Scientist: How does a nanobody grip a surface that mixes greasy side chains with charges of both signs? That is the problem posed by this site on an antibiotic biosynthesis monooxygenase from Gemmatimonadota.

The target sequence is MPRTLTMSRVRVRAGAEGDYLAAIRELAALHEARGRHLWVFRGAGRPGRFLECSESRDADTHRTVAPATDGERRLEARIRAVAEYEPEAWDLWEEVRSES

The starting nanobody is QVQLVESGGGSVQAGGSLRLSCAASGSISSLKIFGWFRQAPGKEREGVAALITRNGDTYYADSVKGRFTVSLDNAKNTVYLQMNSLKPEDTALYYCAAKTKIDHYIFSDLGYDYWGQGTQVTVSA

A model of the two together, with the target as the first chain:
Amino acid sequence: MPRTLTMSRVRVRAGAEGDYLAAIRELAALHEARGRHLWVFRGAGRPGRFLECSESRDADTHRTVAPATDGERRLEARIRAVAEYEPEAWDLWEEVRSES
Amino acid sequence: QVQLVESGGGSVQAGGSLRLSCAASGSISSLKIFGWFRQAPGKEREGVAALITRNGDTYYADSVKGRFTVSLDNAKNTVYLQMNSLKPEDTALYYCAAKTKIDHYIFSDLGYDYWGQGTQVTVSA
Repeated sequence: MPRTLTMSRVRVRAGAEGDYLAAIRELAALHEARGRHLWVFRGAGRPGRFLECSESRDADTHRTVAPATDGERRLEARIRAVAEYEPEAWDLWEEVRSES
Repeated sequence: QVQLVESGGGSVQAGGSLRLSCAASGSISSLKIFGWFRQAPGKEREGVAALITRNGDTYYADSVKGRFTVSLDNAKNTVYLQMNSLKPEDTALYYCAAKTKIDHYIFSDLGYDYWGQGTQVTVSA
């Protein structure tokens, strides 16, 4: 099964970058236990713009999502308060390998 | 505003199949994700299946993967849940739900803006 990725472009409200980064760091830690690895990149020269890259060992791991805990629900509410995601956020990409 | 109406629930013996329908009406162009949830007596509501309207991608809870299939008929604005190889533990009230914003949790019920009334599915041994 090919390794999979989502790339999510995020717009963060002016003045809320610190709150966003704090929440997304906590989210990344929680996602690690679910087999998902999350990296966040700042848009160079673009205040308030970020790229979230979430990677999983395969599409099944990426698509099979356990129910959110109360802590995860609260984190999502914190992120939603300050950030908006572009529509492509859920587009799934698969790694292309040169070997069979 | 969006209205969601489920139908197709009923009683079936273990191993059987049912197809649930969820008809969507109103401001449906704003909907990003359709989800199916279920709630058994004495249990918390849990996500079962979801479909992303933008690209048709689907997500399933581990407990139903390989047995349930979610699909969307855009012409009828109707979401389906095909349930095969049903088990007694699938007995629950099944809800259709819809989400207008993208976030990190496809099966968090708090992220869904619109909900149907539910349709009962009962699976006997």

Numbering runs sequentially along each chain, with no antibody scheme.

Colleague: Burying nonpolar surface generally helps, while burying an unpaired charge costs energy. Every structure and outcome here is computed, with no measured affinity behind it.

Scientist: Take the start as the current lead. What's the likely effect of Ile102→Leu, Ile106→Ser and Ser108→Leu in the binder's CDR3 loop?

Colleague: Likely no real change. Position 102 gives up target Tyr85 and Pro87 but gains a backbone hydrogen bond to Arg80. Ser106 leaves target Val65 and Trp90, and Leu108 only grazes Val65. Gains and losses may cancel, and the start stays the lead.

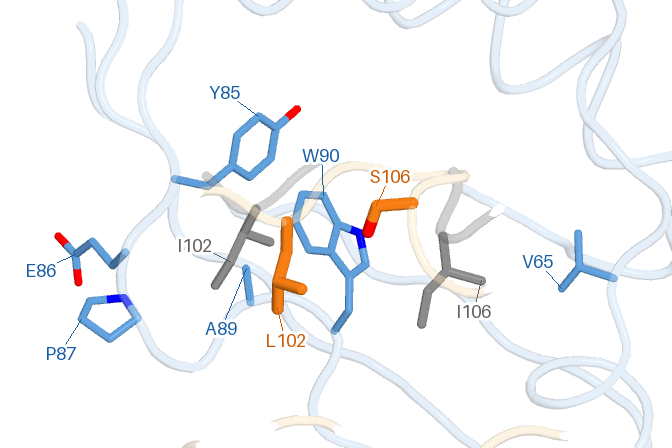
Ile102→Leu and Ile106→Ser near target Val65, Tyr85 and Trp90, with old side chains gray, new ones orange and target residues blue. Here and below, any dashes link polar atoms that lie close in one sampled model; a bond that most other predictions lack is treated as absent in the text.

Scientist: How do you rate Asn55→Asp and Tyr59→Asn in CDR2, with Lys101→Arg and Phe107→Asn in CDR3?

Colleague: Negative for affinity, most likely. Asp55 swaps a hydrogen bond to target Asp91 for probable repulsion, and Arg101 crowds the like charge of target Arg80. Asn59 loses target Trp90, and the binder shifts, although Asn107 bonds to the backbone of target Arg63.

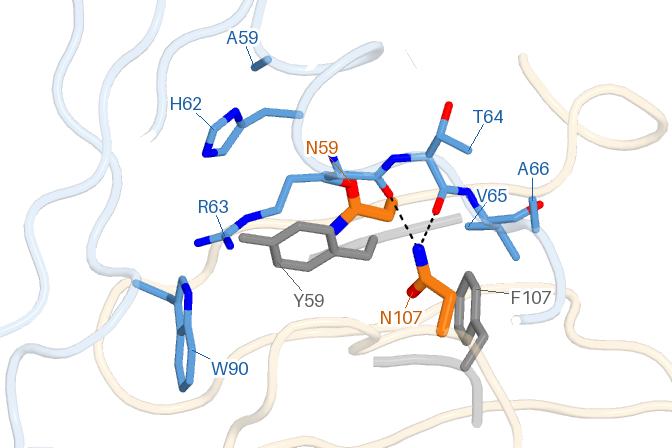
Tyr59→Asn and Phe107→Asn near target Arg63, Val65 and Trp90.

Scientist: Can a variant with Asp103→Glu, His104→Met, Phe107→Lys and Leu110→Tyr, all in CDR3, out-bind the current lead?

Colleague: No, it is predicted to fall short. Glu103 loses the salt bridge to target Arg80, and Met104 drops histidine's hydrogen bonds to target Glu52, Glu76 and Tyr85. Lys107 sits near target Arg34 and Arg36, probably an unfriendly place for a positive charge.

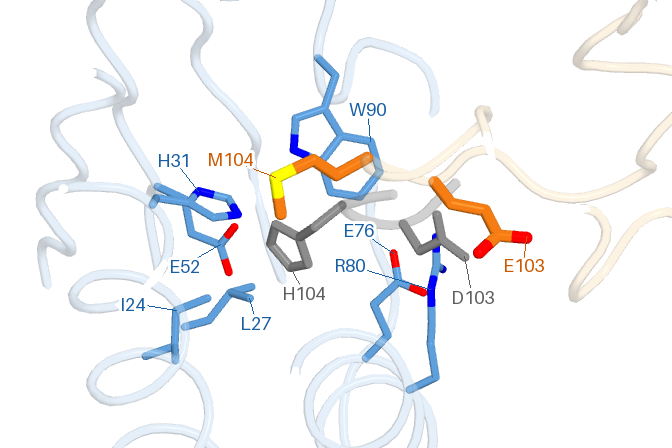
His104→Met and Asp103→Glu near target Glu52, Glu76 and Arg80.

Scientist: Are Tyr59→Trp and His104→Pro predicted to strengthen or weaken binding?

Colleague: Predicted to strengthen it, so this becomes the current lead. Trp59 lies against target His62 and Arg63. Pro104 keeps only target Tyr85, but binder Tyr105 now reaches target Ile79, and binder Asp103 escapes the like charge of target Glu76. Proline restricts the backbone and may seat its neighbors better, though neither replacement is tested alone.

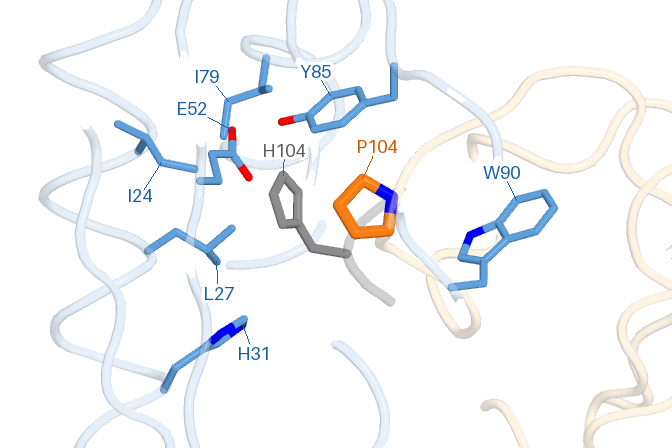
His104→Pro near target Glu52, Ile79 and Tyr85.

Scientist: Would Ser108→Gln with Leu110→Val bind better or worse than that lead?

Colleague: Far worse, by prediction. In this lead Ser108 hydrogen-bonds to target Glu76, whereas Gln108 turns to Ala68. Val110 still touches target Arg73, but binder Tyr105 loses target Ile79, suggesting a disturbed loop.

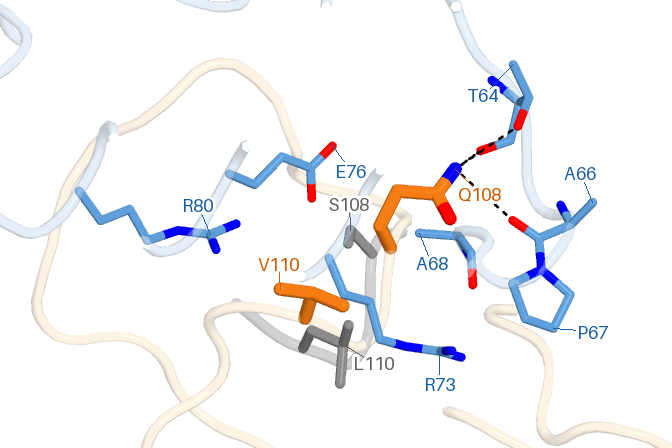
Ser108→Gln and Leu110→Val near target Ala68, Arg73 and Glu76, with the old binder laid onto the new pose.

Scientist: What's the likely effect of Lys101→Glu, Ile102→Thr, Pro104→Asn and Tyr105→Phe?

Colleague: Likely a loss in binding. Isoleucine covers the target from Tyr85 to Pro87, plus Trp90, while the smaller Thr102 keeps only Pro87. Phe105 lacks the hydroxyl that bonds to target Tyr85. Asn104 gains a hydrogen bond to target Glu52, apparently too little compensation.

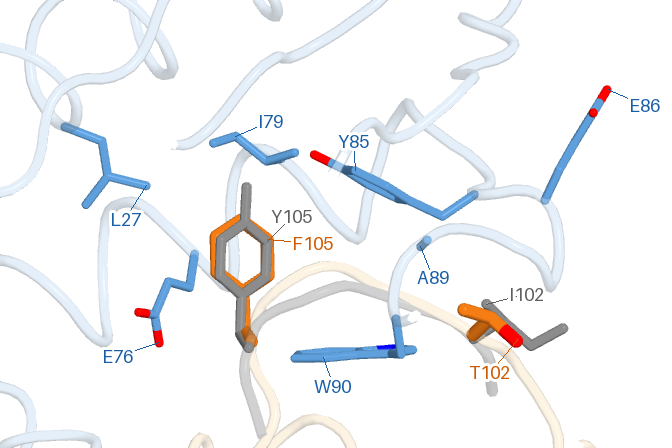
Tyr105→Phe and Ile102→Thr near target Leu27, Tyr85 and Trp90.

Scientist: Rate Asp57→Ser in CDR2, with Ile106→Asp and Phe107→Gly.

Colleague: Strongly negative, most likely. The salt bridge to target Arg63 moves from position 57 to Asp106, at the price of isoleucine's contact with target Trp90. Gly107 has no side chain to cover target Val65, and the binder shifts. A relocated charge pair seems a poor substitute for that packing.

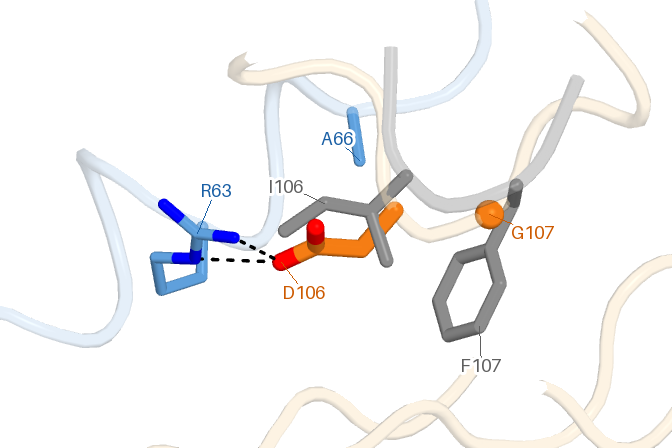
Ile106→Asp and Phe107→Gly near target Arg63 and Ala66, with the old binder laid onto the new pose.

Scientist: Can Ile52→Lys in CDR2, with Ile102→Tyr and Phe107→Trp, beat the current lead?

Colleague: Yes, it is predicted to, and it takes over. Lys52 leaves target Trp90 to form a salt bridge with Asp91 and hydrogen bonds to the backbone of Pro87 and Ala89, whose carbonyls would suit its charged tip. Tyr102 covers target Tyr85 through Pro87. Trp107 extends to target Pro67 and bonds to the Val65 backbone, which phenylalanine's ring cannot do. The credit belongs to the set.

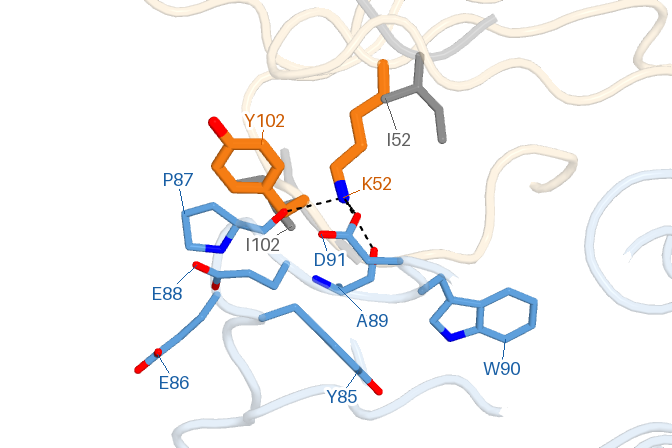
Ile102→Tyr and Ile52→Lys near target Tyr85, Pro87, Ala89 and Asp91.

Scientist: Would Lys52→Trp with Asn55→Lys strengthen or weaken binding?

Colleague: Neither; predicted binding stays about the same, and the lead stands. Trp52 rests on target Trp90 and Asp91, while Lys55 forms salt bridges with Glu88 and Asp91. The positive charge may simply be doing its job from another position.

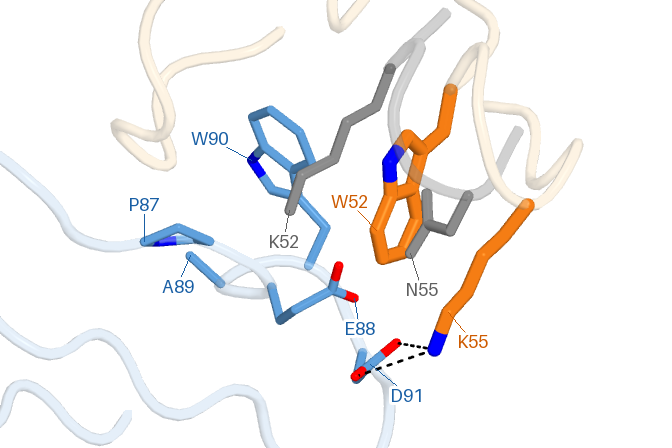
Lys52→Trp and Asn55→Lys near target Glu88, Trp90 and Asp91.

Scientist: Would Asp57→Gly with Ser108→Ile bind better or worse?

Colleague: Much worse, in the prediction. Gly57 loses the salt bridge to target Arg63. Ser108, which in this lead hydrogen-bonds to target Arg80, gives way to an isoleucine touching Ala68. The binder shifts, perhaps because two polar anchors go at once.

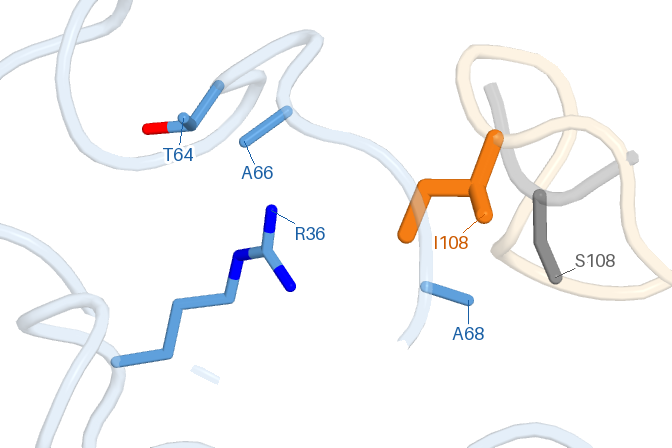
Ser108→Ile near target Ala66 and Ala68, with the old binder laid onto the new pose.

Scientist: What should we expect from Thr58→Val in CDR2, with Tyr102→Lys, Leu110→Tyr and Gly111→Lys?

Colleague: Likely a large loss in binding. No reliable complex emerges, so there are no new contacts to read. Removing the ring from target Tyr85 through Pro87 and adding a lysine near target Arg80 are both suspects.

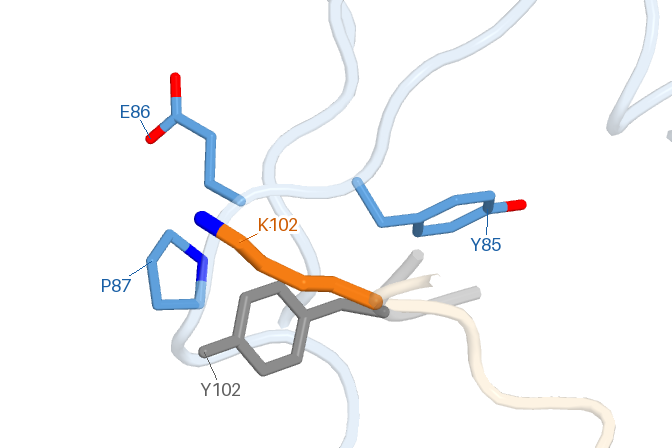
Tyr102→Lys near target Tyr85, Glu86 and Pro87.

Scientist: How do Asp103→Lys and Leu110→Phe rate?

Colleague: Very negative, most likely, and again the binder's placement is uncertain. Asp103 lies against target Arg80 and Tyr85, so reversing its charge could bring repulsion. Leu110 only brushes target Arg80, and phenylalanine's share is unknown.

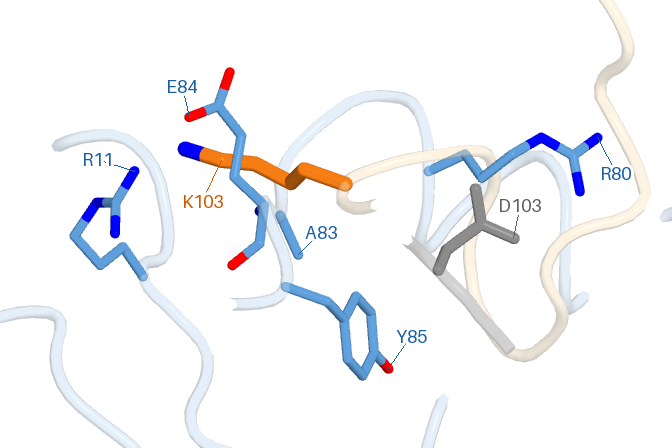
Asp103→Lys near target Arg80 and Tyr85, with the variant laid onto the earlier design's pose.

Scientist: Can Lys52→Phe, Asp57→Gln, Tyr102→Asn and Tyr105→Trp together out-bind the current lead?

Colleague: No, the prediction falls short. Phe52 touches target Trp90 but gives up lysine's polar bonds, this time with no new positive charge nearby. Gln57 reduces the salt bridge with target Arg63 to a hydrogen bond. Asn102 gains a bond to the backbone of target Tyr85, while Trp105 loses tyrosine's bond to that residue.

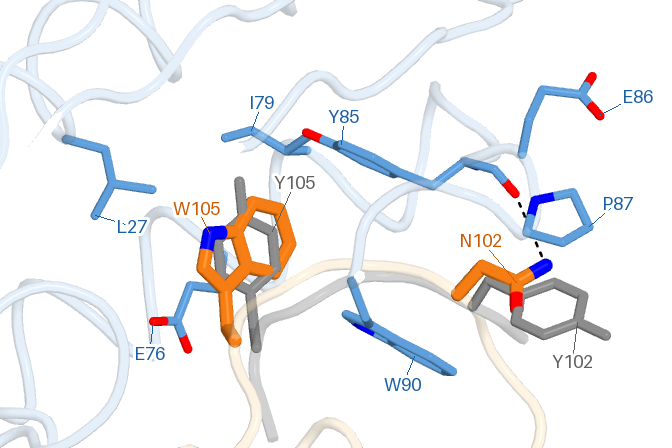
Tyr105→Trp and Tyr102→Asn near target Leu27, Ile79, Tyr85 and Pro87.

Scientist: Do Thr53→Val in CDR2, Trp59→Tyr, Pro104→Arg and Trp107→Tyr strengthen or weaken binding?

Colleague: They are predicted to weaken it greatly. Arg104 forms salt bridges with target Glu52 and Glu76, but the binder shifts and its Asp57 parts from target Arg63. Tyr59 and Tyr107 lose the tryptophans' bonds to the backbone of target His62 and Val65. New charge pairs apparently cannot pay for the disruption.

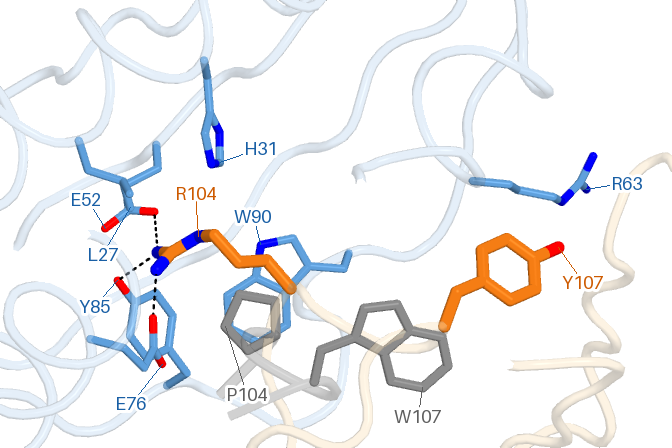
Pro104→Arg and Trp107→Tyr near target Glu52, Arg63 and Glu76.

Scientist: Would Ile33→Tyr in CDR1, Thr53→Val, Thr58→Trp and Tyr112→Phe in CDR3 bind better or worse?

Colleague: Better, by prediction, making this the current lead. Direct contacts don't explain it: Tyr33 and Trp58 only graze target Ala89 and Arg63, and the other two make no lasting contact. Binder Trp59 gains target Val65 and binder Asp109 pairs with target Arg73, so the effect may be indirect.

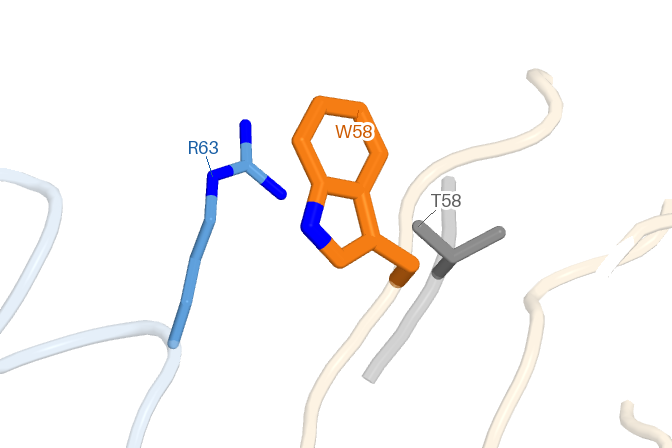
Thr58→Trp near target Arg63.

Scientist: What's the likely effect of restoring two starting residues, Lys52→Ile and Trp59→Tyr?

Colleague: Likely a large loss in binding. Ile52 returns to target Trp90, giving up the Asp91 salt bridge and the backbone bonds. Tyr59 loses target Val65, and binder Trp107 lets go of target Ala66. At least one of the two residues removed seems important.

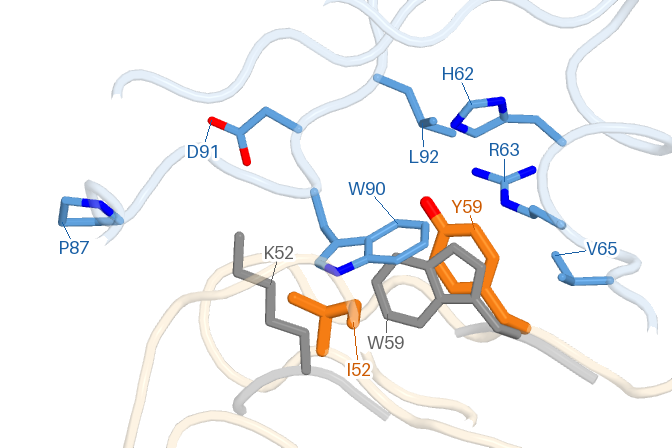
Trp59→Tyr and Lys52→Ile near target Val65, Trp90 and Asp91.

Scientist: Rate Tyr33→Phe, Asp57→Tyr and Trp59→Thr.

Colleague: Negative, most likely. All three touch target Trp90, but Tyr57 offers target Arg63 only packing and a hydrogen bond in place of the salt bridge. Thr59 no longer reaches target Arg63 or Val65, and binder Tyr60 loses its backbone pairing with Arg63. More contact with Trp90 seems not to compensate.

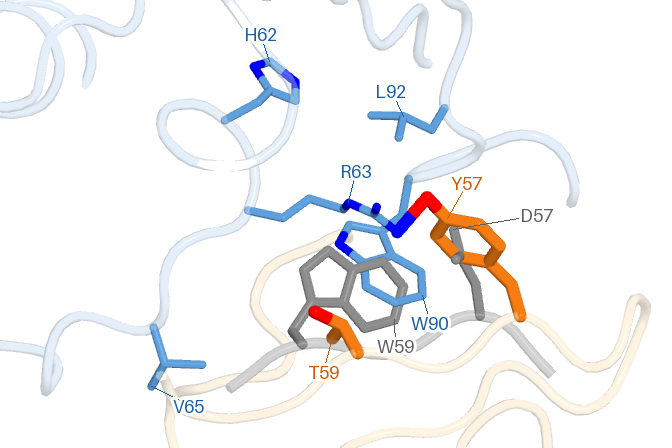
Trp59→Thr and Asp57→Tyr near target Arg63, Val65 and Trp90.

Scientist: Can Tyr102→Phe, Pro104→Met and Tyr105→Lys overtake the current lead?

Colleague: No, they are expected to bind less well. Phe102 keeps the same partners, and Met104 reaches target Ile24, Leu27 and Ile79. Lys105, however, abandons tyrosine's seat among target Leu27, Glu76, Ile79 and Tyr85. That largely nonpolar pocket probably suits a ring better than a charge.

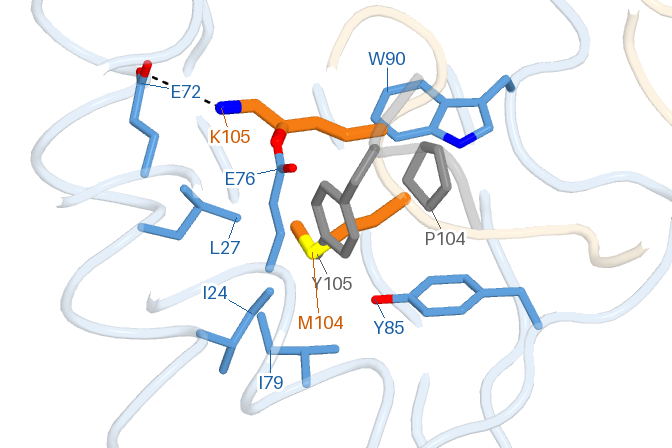
Tyr105→Lys and Pro104→Met near target Leu27, Ile79 and Tyr85.

Scientist: Would Arg54→Lys in CDR2, Asp57→Tyr, Tyr102→Met and Pro104→Tyr strengthen or weaken binding?

Colleague: They are predicted to weaken it sharply, with no trustworthy pose. The original residues engage target Pro87, Asp91, Arg63, Tyr85 and Trp90, so several anchors change together and none can be singled out.

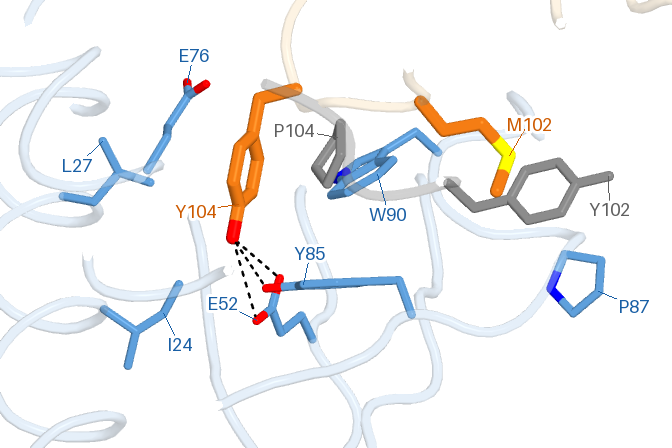
Pro104→Tyr and Tyr102→Met near target Tyr85, Pro87 and Trp90.

Scientist: Which design comes out best overall?

Colleague: The current lead, which is predicted to bind far better than the start, with a confidently modelled interface. It carries Ile33→Tyr, Ile52→Lys, Thr53→Val, Thr58→Trp, Tyr59→Trp, Ile102→Tyr, His104→Pro, Phe107→Trp and Tyr112→Phe.

Its sequence is QVQLVESGGGSVQAGGSLRLSCAASGSISSLKYFGWFRQAPGKEREGVAALKVRNGDWWYADSVKGRFTVSLDNAKNTVYLQMNSLKPEDTALYYCAAKTKYDPYIWSDLGFDYWGQGTQVTVSA

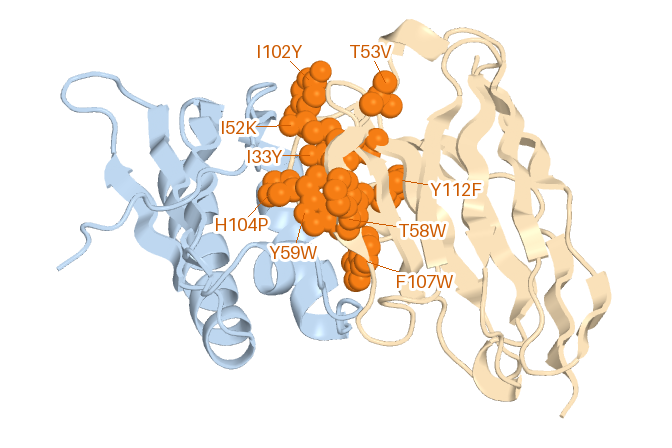
The final complex, with the target pale blue, the binder pale orange and side chains that differ from the start as orange spheres.

Scientist: So what does this target want from a binder?

Colleague: In CDR2, the predictions favor positive charge facing target Asp91, supplied by Lys52 and Arg54, along with Asp57 paired with target Arg63 and a broad Trp59 over target Arg63, Val65 and Trp90. In CDR3, they favor Tyr102 along target Tyr85 through Pro87, Asp103 beside target Arg80, a rigid Pro104, and Tyr105 in the pocket by target Leu27 and Ile79. Trp107 both covers target Val65 through Pro67 and bonds to the backbone there.

They disfavor negative charge near target Asp91, added positive charge near target Arg80, loss of the binder's Asp57, and smaller side chains at binder positions 59 and 107. These lessons come from combined replacements, so each is an inference. Across them, the predictions favor new contacts that leave the existing anchors in place.